# Nanobody edits against a Pseudomonadota SRPBCC family protein

The surface covered by this nanobody (VHH) was made mostly of loops: one rich in proline, one built from alanine, glycine and proline, and a run of glycines leading into a strand. Part of a helix lay alongside. The target was an SRPBCC family protein from Pseudomonadota, possibly a single domain of it. All structures and outcomes here were computed, with effects on binding predicted from modelled interfaces and never measured.

Target sequence: MTTVNVSETVAASADDVWRIISDFGGVEPNEMIAGCTVDGEGVGAVRTITLNGGGEIIESLESHDNSAQVFSYAIINDCPLPVKNYLSTVKVSDDGNGGATVDWSSTFEAAGAPEDTVVDLIKGVYKGGIARVRSKLGL

Starting nanobody: EVQLVESGGGLVQAGGSLRLSCVASGIFSLKHATAWYRQPPGNERDWVATIFFGITLYADSVKGRFTVSRDNAKNTLYLQMNSLEPEDTATYYCWDKKRDIWGQGTLVTVSS

Here is the predicted structure of the unmutated complex.
Amino acid sequence: MTTVNVSETVAASADDVWRIISDFGGVEPNEMIAGCTVDGEGVGAVRTITLNGGGEIIESLESHDNSAQVFSYAIINDCPLPVKNYLSTVKVSDDGNGGATVDWSSTFEAAGAPEDTVVDLIKGVYKGGIARVRSKLGL
Amino acid sequence: EVQLVESGGGLVQAGGSLRLSCVASGIFSLKHATAWYRQPPGNERDWVATIFFGITLYADSVKGRFTVSRDNAKNTLYLQMNSLEPEDTATYYCWDKKRDIWGQGTLVTVSS
């Protein structure tokens, strides 16, 4: 079992960061992602992320707590990425200085590349996601 | 029954090139992560390259010299190997994530 943890500060309040990052369907198109659709609301909601090269990543919202500012999600399809049994948790907390800390973590099994190579891939995805949160906040 | 069959190995001089093929048979799609590994004589099987959705990953030892690619219409995975070195001598295997299956391997021998 492989664990990834990315922790970054954002120069905005925890509530503002949470509003953006907790929007389960708020996945924006980019160089890899063609689009995202969501079926359902709250825990058990399913998002379908369509990739520009074809194929899909289908994820379910596993837990969501607005007061603790934490949610978790899992990949539920036969995942095209070099991972198996992917489960991720995103937590937002006040950094004590008017900003927020985003802790984005996951557990999975690397499949089809070395663990450290897959860890670097996933870290890049999380850092990119946090960068998009900053962008949405004008930072 | 689904099988992966590698071909294209052989004897080549240092600095030469080879192209390996891995053909998937049956009702089988190479849309998920697929990879090349190699096992040098007397050593462990080492990862070489992975492709998924147009994204390619390479071991440091082959980056810039090897290119992995895929033709989904032919259910074929390729490894183009350029600037070969004696250290590239190994049996090369393809692997498919979806079914967790391996090919039988194709031997590459790079002479100095």

Numbering runs sequentially along each chain and follows no antibody scheme. Every edit was in the binder, and each mutant was built on the current lead and compared with it.

## Around the target's Asp78–Lys84 loop

Ala33 to Phe in CDR1, combined with Asp100 to Ser in CDR3, was predicted to bind far worse. Ala33 had made a backbone hydrogen bond with target Pro80 and rested against Pro82, while Asp100 had no consistent contact. The mutant could not be placed reliably. A phenyl ring may have been too large so close to the loop, though the two edits were not tested separately.

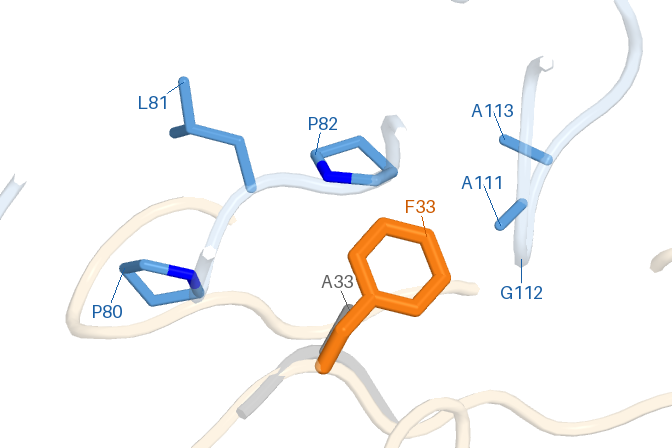
Ala33 to Phe, laid onto the earlier pose near target Pro80 and Pro82, with the old side chain gray, the new one orange and target residues blue. These views use one predicted model apiece and draw its polar contacts as dashes; the text follows the consensus of the predictions, so the two can differ.

With Lys97 to Val in CDR3, the modelled interface deteriorated sharply. The lysine had hydrogen-bonded to the backbone of target Cys79, Leu81 and Val83 and lain against Pro82, Lys84 and Ala111. A lysine's amino group suits a cluster of backbone carbonyls. Valine has neither that group nor the reach, which probably explains why no dependable pose emerged.

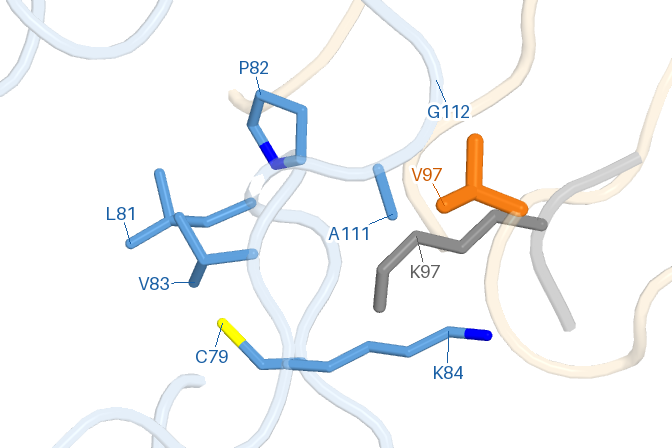
Lys97 to Val beside target Cys79, Leu81, Val83 and Lys84.

Phe52 to Ile in CDR2 was predicted to bind worse. The ring had covered a hydrophobic patch formed by target Leu81, Pro82 and Leu121, and the mutant's placement was uncertain. Isoleucine is also nonpolar, but its shorter, branched shape may not have spanned the patch. The starting design remained the current lead.

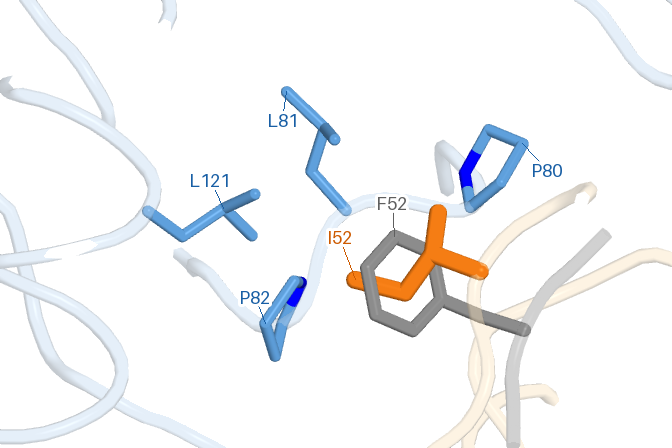
Phe52 to Ile near target Leu81, Pro82 and Leu121.

## CDR1 and CDR2 between the glycine run and target Pro80

His32 to Tyr in CDR1 and Phe53 to Ser in CDR2 together improved the modelled interface greatly. His32 had hydrogen-bonded to the backbone of target Asp78 and touched Pro80; the tyrosine simply lay against Asp78 and Cys79. Phe53 had spread over target Leu51, Gly54, Gly55 and Pro80, whereas the serine touched Leu51 and Gly53 and hydrogen-bonded to the Gly54 backbone.

Glycines leave their backbone exposed, so a small hydroxyl group plausibly suited this spot, although neither edit could be credited alone. Binder Ala33 and Lys97 also lost some packing. Both edits were carried forward.

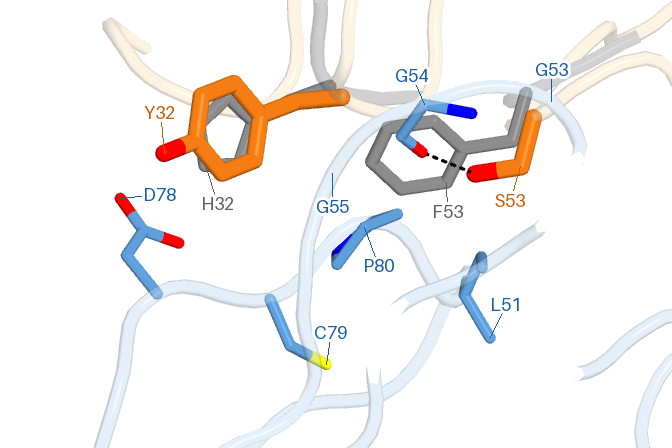
Phe53 to Ser and His32 to Tyr near target Leu51, Gly54, Asp78 and Pro80.

Ala33 to Asn was predicted to bind better and was kept. Alanine had bonded to target Pro80 through its own backbone, and asparagine both hydrogen-bonded to that proline's backbone and nestled against the residue. Binder Tyr32 meanwhile left target Asp78 and Cys79 and gained contact with Gly55. The benefit may have come from a compact polar side chain fitting the loop, from the resettled tyrosine, or both.

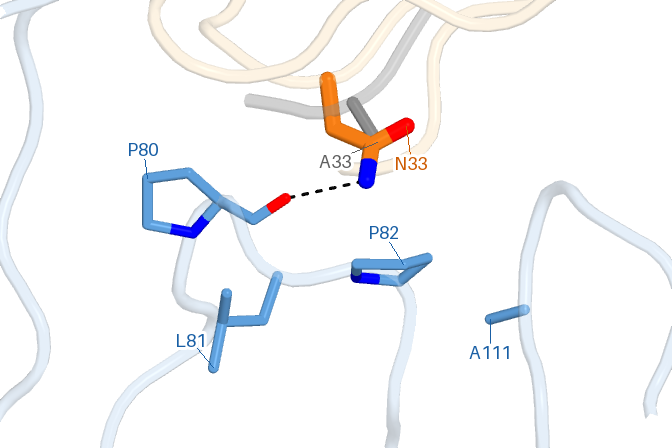
Ala33 to Asn beside target Pro80, Leu81 and Pro82.

The pair Tyr32 to Asp and Phe52 to Leu gave a far worse modelled interface. Tyr32 had been lying across target Gly54, Gly55 and Pro80, but aspartate found no steady partner. Leucine kept Phe52's contacts with target Pro80, Leu81 and Pro82 but missed Leu121, and binder Lys97 lost touch with target Lys84. Removing both rings probably left too much surface uncovered, though the share of each was unknown.

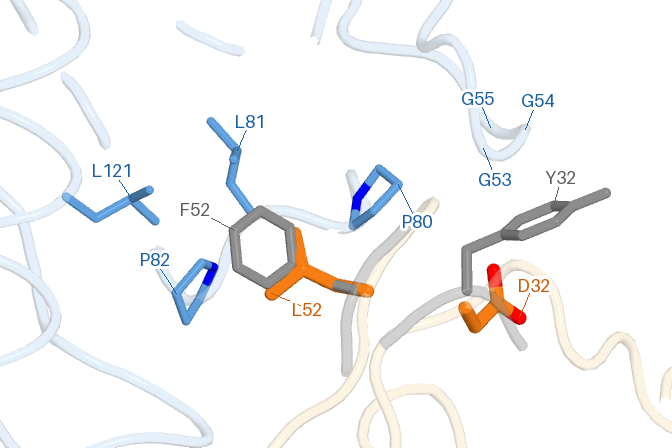
Phe52 to Leu and Tyr32 to Asp near target Gly54, Gly55, Pro80 and Leu121.

## The rim of the interface

Ile55 to Thr in CDR2 left predicted binding about the same. Isoleucine had leaned on target Met32, which threonine only grazed, suggesting that this contact contributed little. The current lead kept isoleucine.

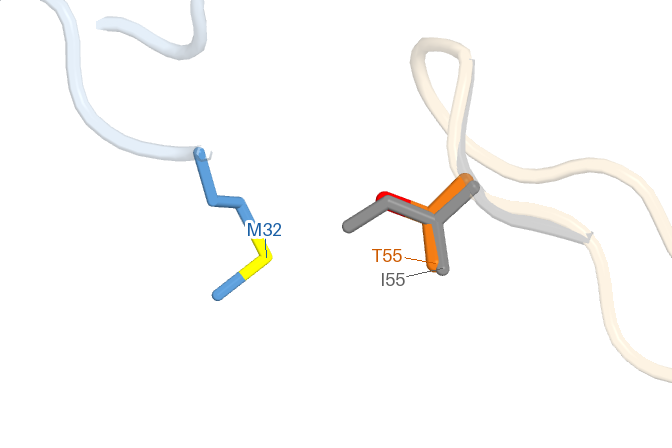
Ile55 to Thr next to target Met32.

The modelled interface improved with Lys31 to Ser in CDR1, and this mutant became the current lead. Neither residue touched the target consistently, and the only shift was that binder Lys97 no longer rested on target Lys84. The contacts did not explain the gain.

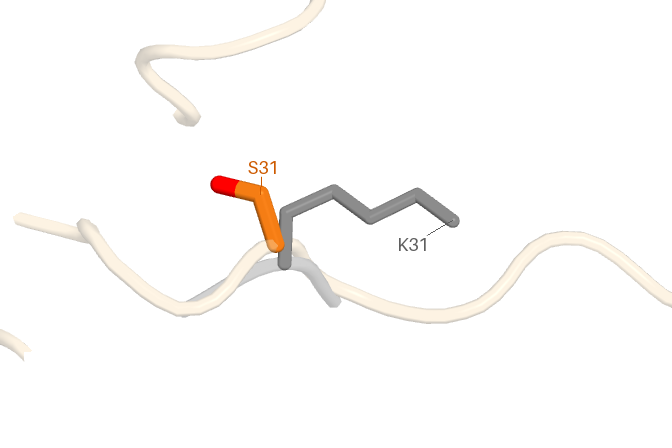
Lys31 to Ser, with no target residue close enough to be drawn.

## Facing target Leu51 and the glycines

Tyr32 to Arg with Ser53 to Met was predicted to bind far worse. Arginine retained the tyrosine's contacts and added a hydrogen bond to the backbone of target Gly53. Methionine touched target Leu51, Pro80 and Leu81 but gave up the serine's bond to Gly54. Binder Thr50 and Lys97 gained packing as well, so added contacts were no guarantee of a better prediction. The lost serine bond or the two long, flexible side chains may have been responsible.

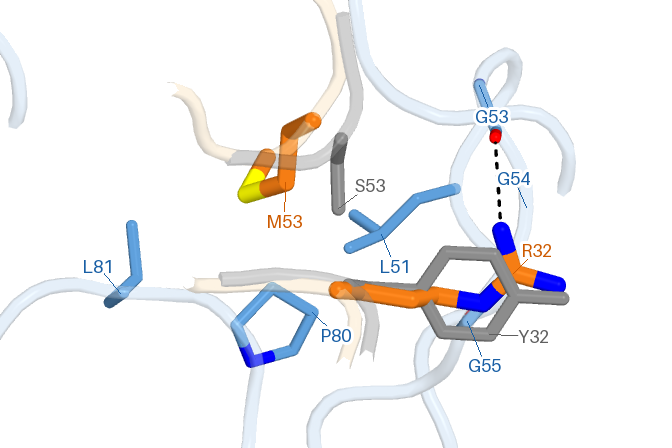
Tyr32 to Arg and Ser53 to Met near target Leu51, Gly53, Gly54 and Pro80.

Ser53 to Asn made the modelled interface deteriorate. Asparagine still touched target Leu51 and Gly53, but the backbone hydrogen bond moved from Gly54 to Gly55. Polarity alone was apparently not enough, and serine's short reach may have matched this backbone more closely.

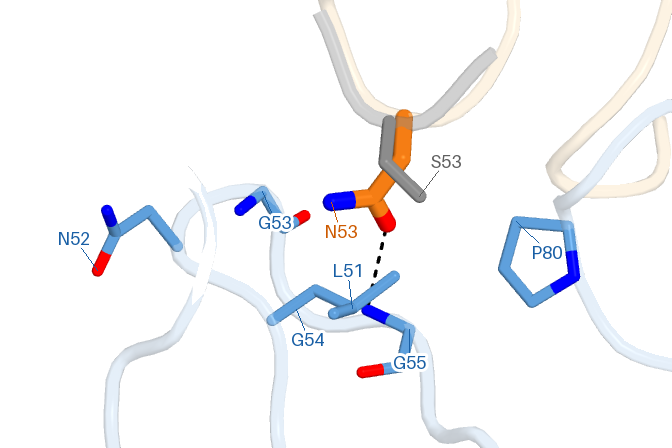
Ser53 to Asn beside target Leu51, Gly54 and Gly55.

## Along the target's Ala111–Thr117 stretch

Leu57 to Ile in CDR2 made little difference to predicted binding and was not kept. Leucine had sat against target Thr117 in the helix, while isoleucine merely brushed it and Ala113. Binder Ser53 gained a bond to the target Gly53 backbone and contact with Pro80, possibly offsetting the looser fit.

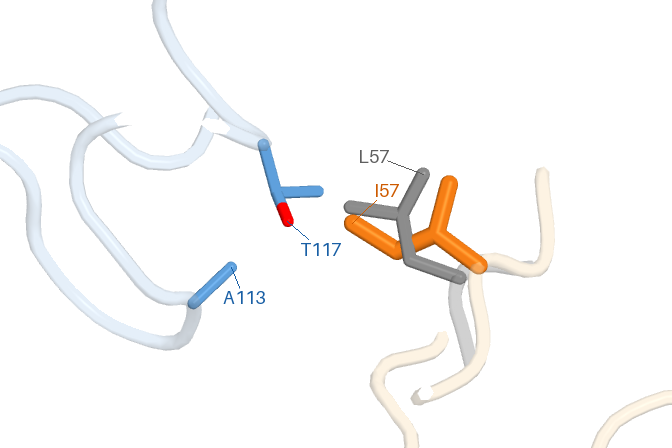
Leu57 to Ile near target Ala113 and Thr117.

For Leu57 to Ser plus Trp95 to Gln in CDR3, the prediction was far worse binding. Leu57 had touched target Thr117, and Trp95 had covered Ala111 and Gly112. The mutant had no trustworthy pose. A broad indole ring suits such small residues, so its loss was a plausible cause, but the leucine edit could also have contributed.

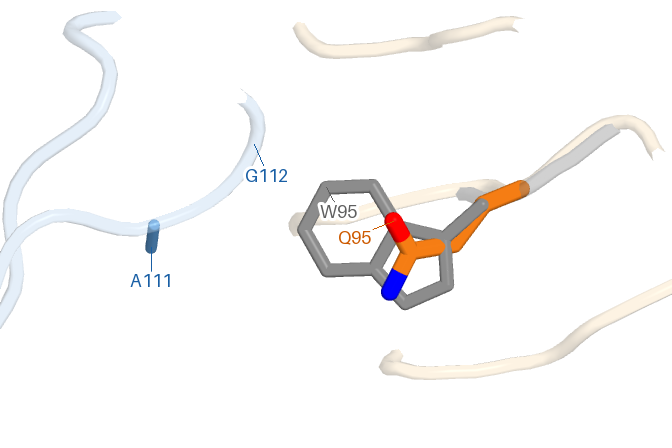
Trp95 to Gln, laid onto the earlier pose beside target Ala111 and Gly112.

Thr50 to Ala and Gly54 to Asp, both in CDR2, were together predicted to bind worse. Threonine had hydrogen-bonded to the backbone of target Gly112, which alanine, lacking a hydroxyl, hardly reached. Aspartate pressed against target Gly53, where the binder's glycine had made only glancing contact. Binder Asn33 and Ser53 gained bonds to the backbone of target Leu81 and Gly53, respectively. The missing hydroxyl or the loss of glycine's flexibility could have outweighed these.

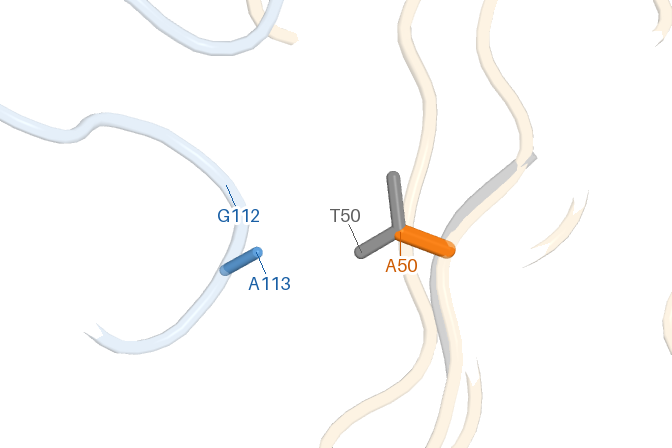
Thr50 to Ala beside target Gly112 and Ala113.

## The CDR2 and CDR3 turns

Ser53 to Tyr caused a large deterioration in the modelled interface. The ring spread over target Leu51, Gly53, Gly54, Gly55 and Pro80, but the hydrogen bond to Gly54 disappeared. As with methionine and asparagine, a larger residue had lost that bond, which suggested that a close polar fit mattered more here than coverage.

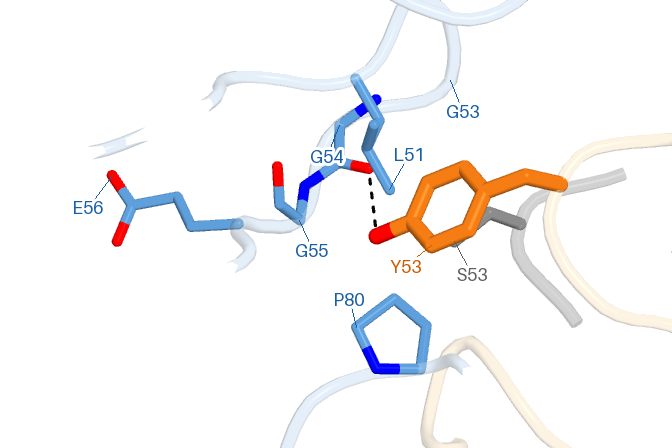
Ser53 to Tyr near target Leu51, Gly53, Gly54, Gly55 and Pro80.

Predicted binding was essentially unchanged by Lys98 to Arg in CDR3. Both side chains lay against target Asp78, and either positive residue seemed acceptable beside that acid. Lysine stayed.

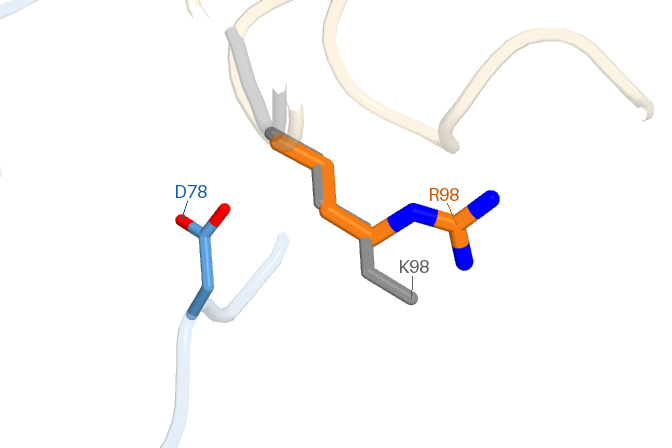
Lys98 to Arg next to target Asp78.

Gly54 to Trp was predicted to bind worse. The binder's glycine had scarcely met target Gly53, whereas tryptophan leaned on both it and Asn52, and binder Ser53 gained a bond to the Gly53 backbone. These added contacts did not explain the decline. Glycine can adopt backbone angles that strain other residues, so the turn may have needed it, which would also fit the aspartate mutant.

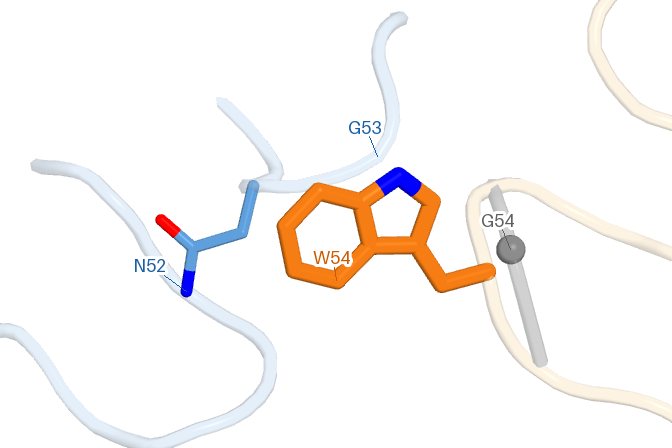
Gly54 to Trp beside target Asn52 and Gly53.

## The whole interface

The best design overall carried Lys31 to Ser, His32 to Tyr, Ala33 to Asn and Phe53 to Ser. It was predicted to bind far better than the start, and its interface was modelled with confidence.

Final nanobody: EVQLVESGGGLVQAGGSLRLSCVASGIFSLSYNTAWYRQPPGNERDWVATIFSGITLYADSVKGRFTVSRDNAKNTLYLQMNSLEPEDTATYYCWDKKRDIWGQGTLVTVSS

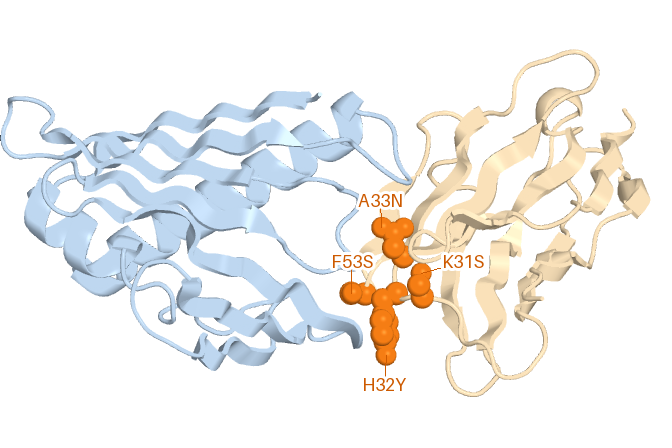
The final complex, with the target pale blue, the binder pale orange and side chains that differ from the start as orange spheres.

The predictions favored a binder that offered hydrogen bonds to the target's exposed backbone. Binder Lys97 reached target Cys79, Leu81 and Val83, and in the final model also formed a salt bridge with Asp78. A compact amide at binder position 33 met target Pro80, and a small hydroxyl at 53 met target Gly54. Binder Thr50 and framework Trp47, the latter never edited, bonded to target Gly112.

Aromatic rings were favored around those bonds. Binder Phe52 spanned target Pro80 to Pro82 and Leu121. On the less direct evidence of paired edits, binder Tyr32 suited target Gly54, Gly55 and Pro80, and Trp95 suited Ala111 and Gly112. Serine was preferred to lysine at binder position 31 for no clear reason, while 55, 57 and 98 tolerated modest swaps.

The predictions argued against a short nonpolar residue at binder position 97, an aliphatic one at 52, anything larger than serine at 53, and bulk in place of the glycine at 54 or, less certainly, at 33.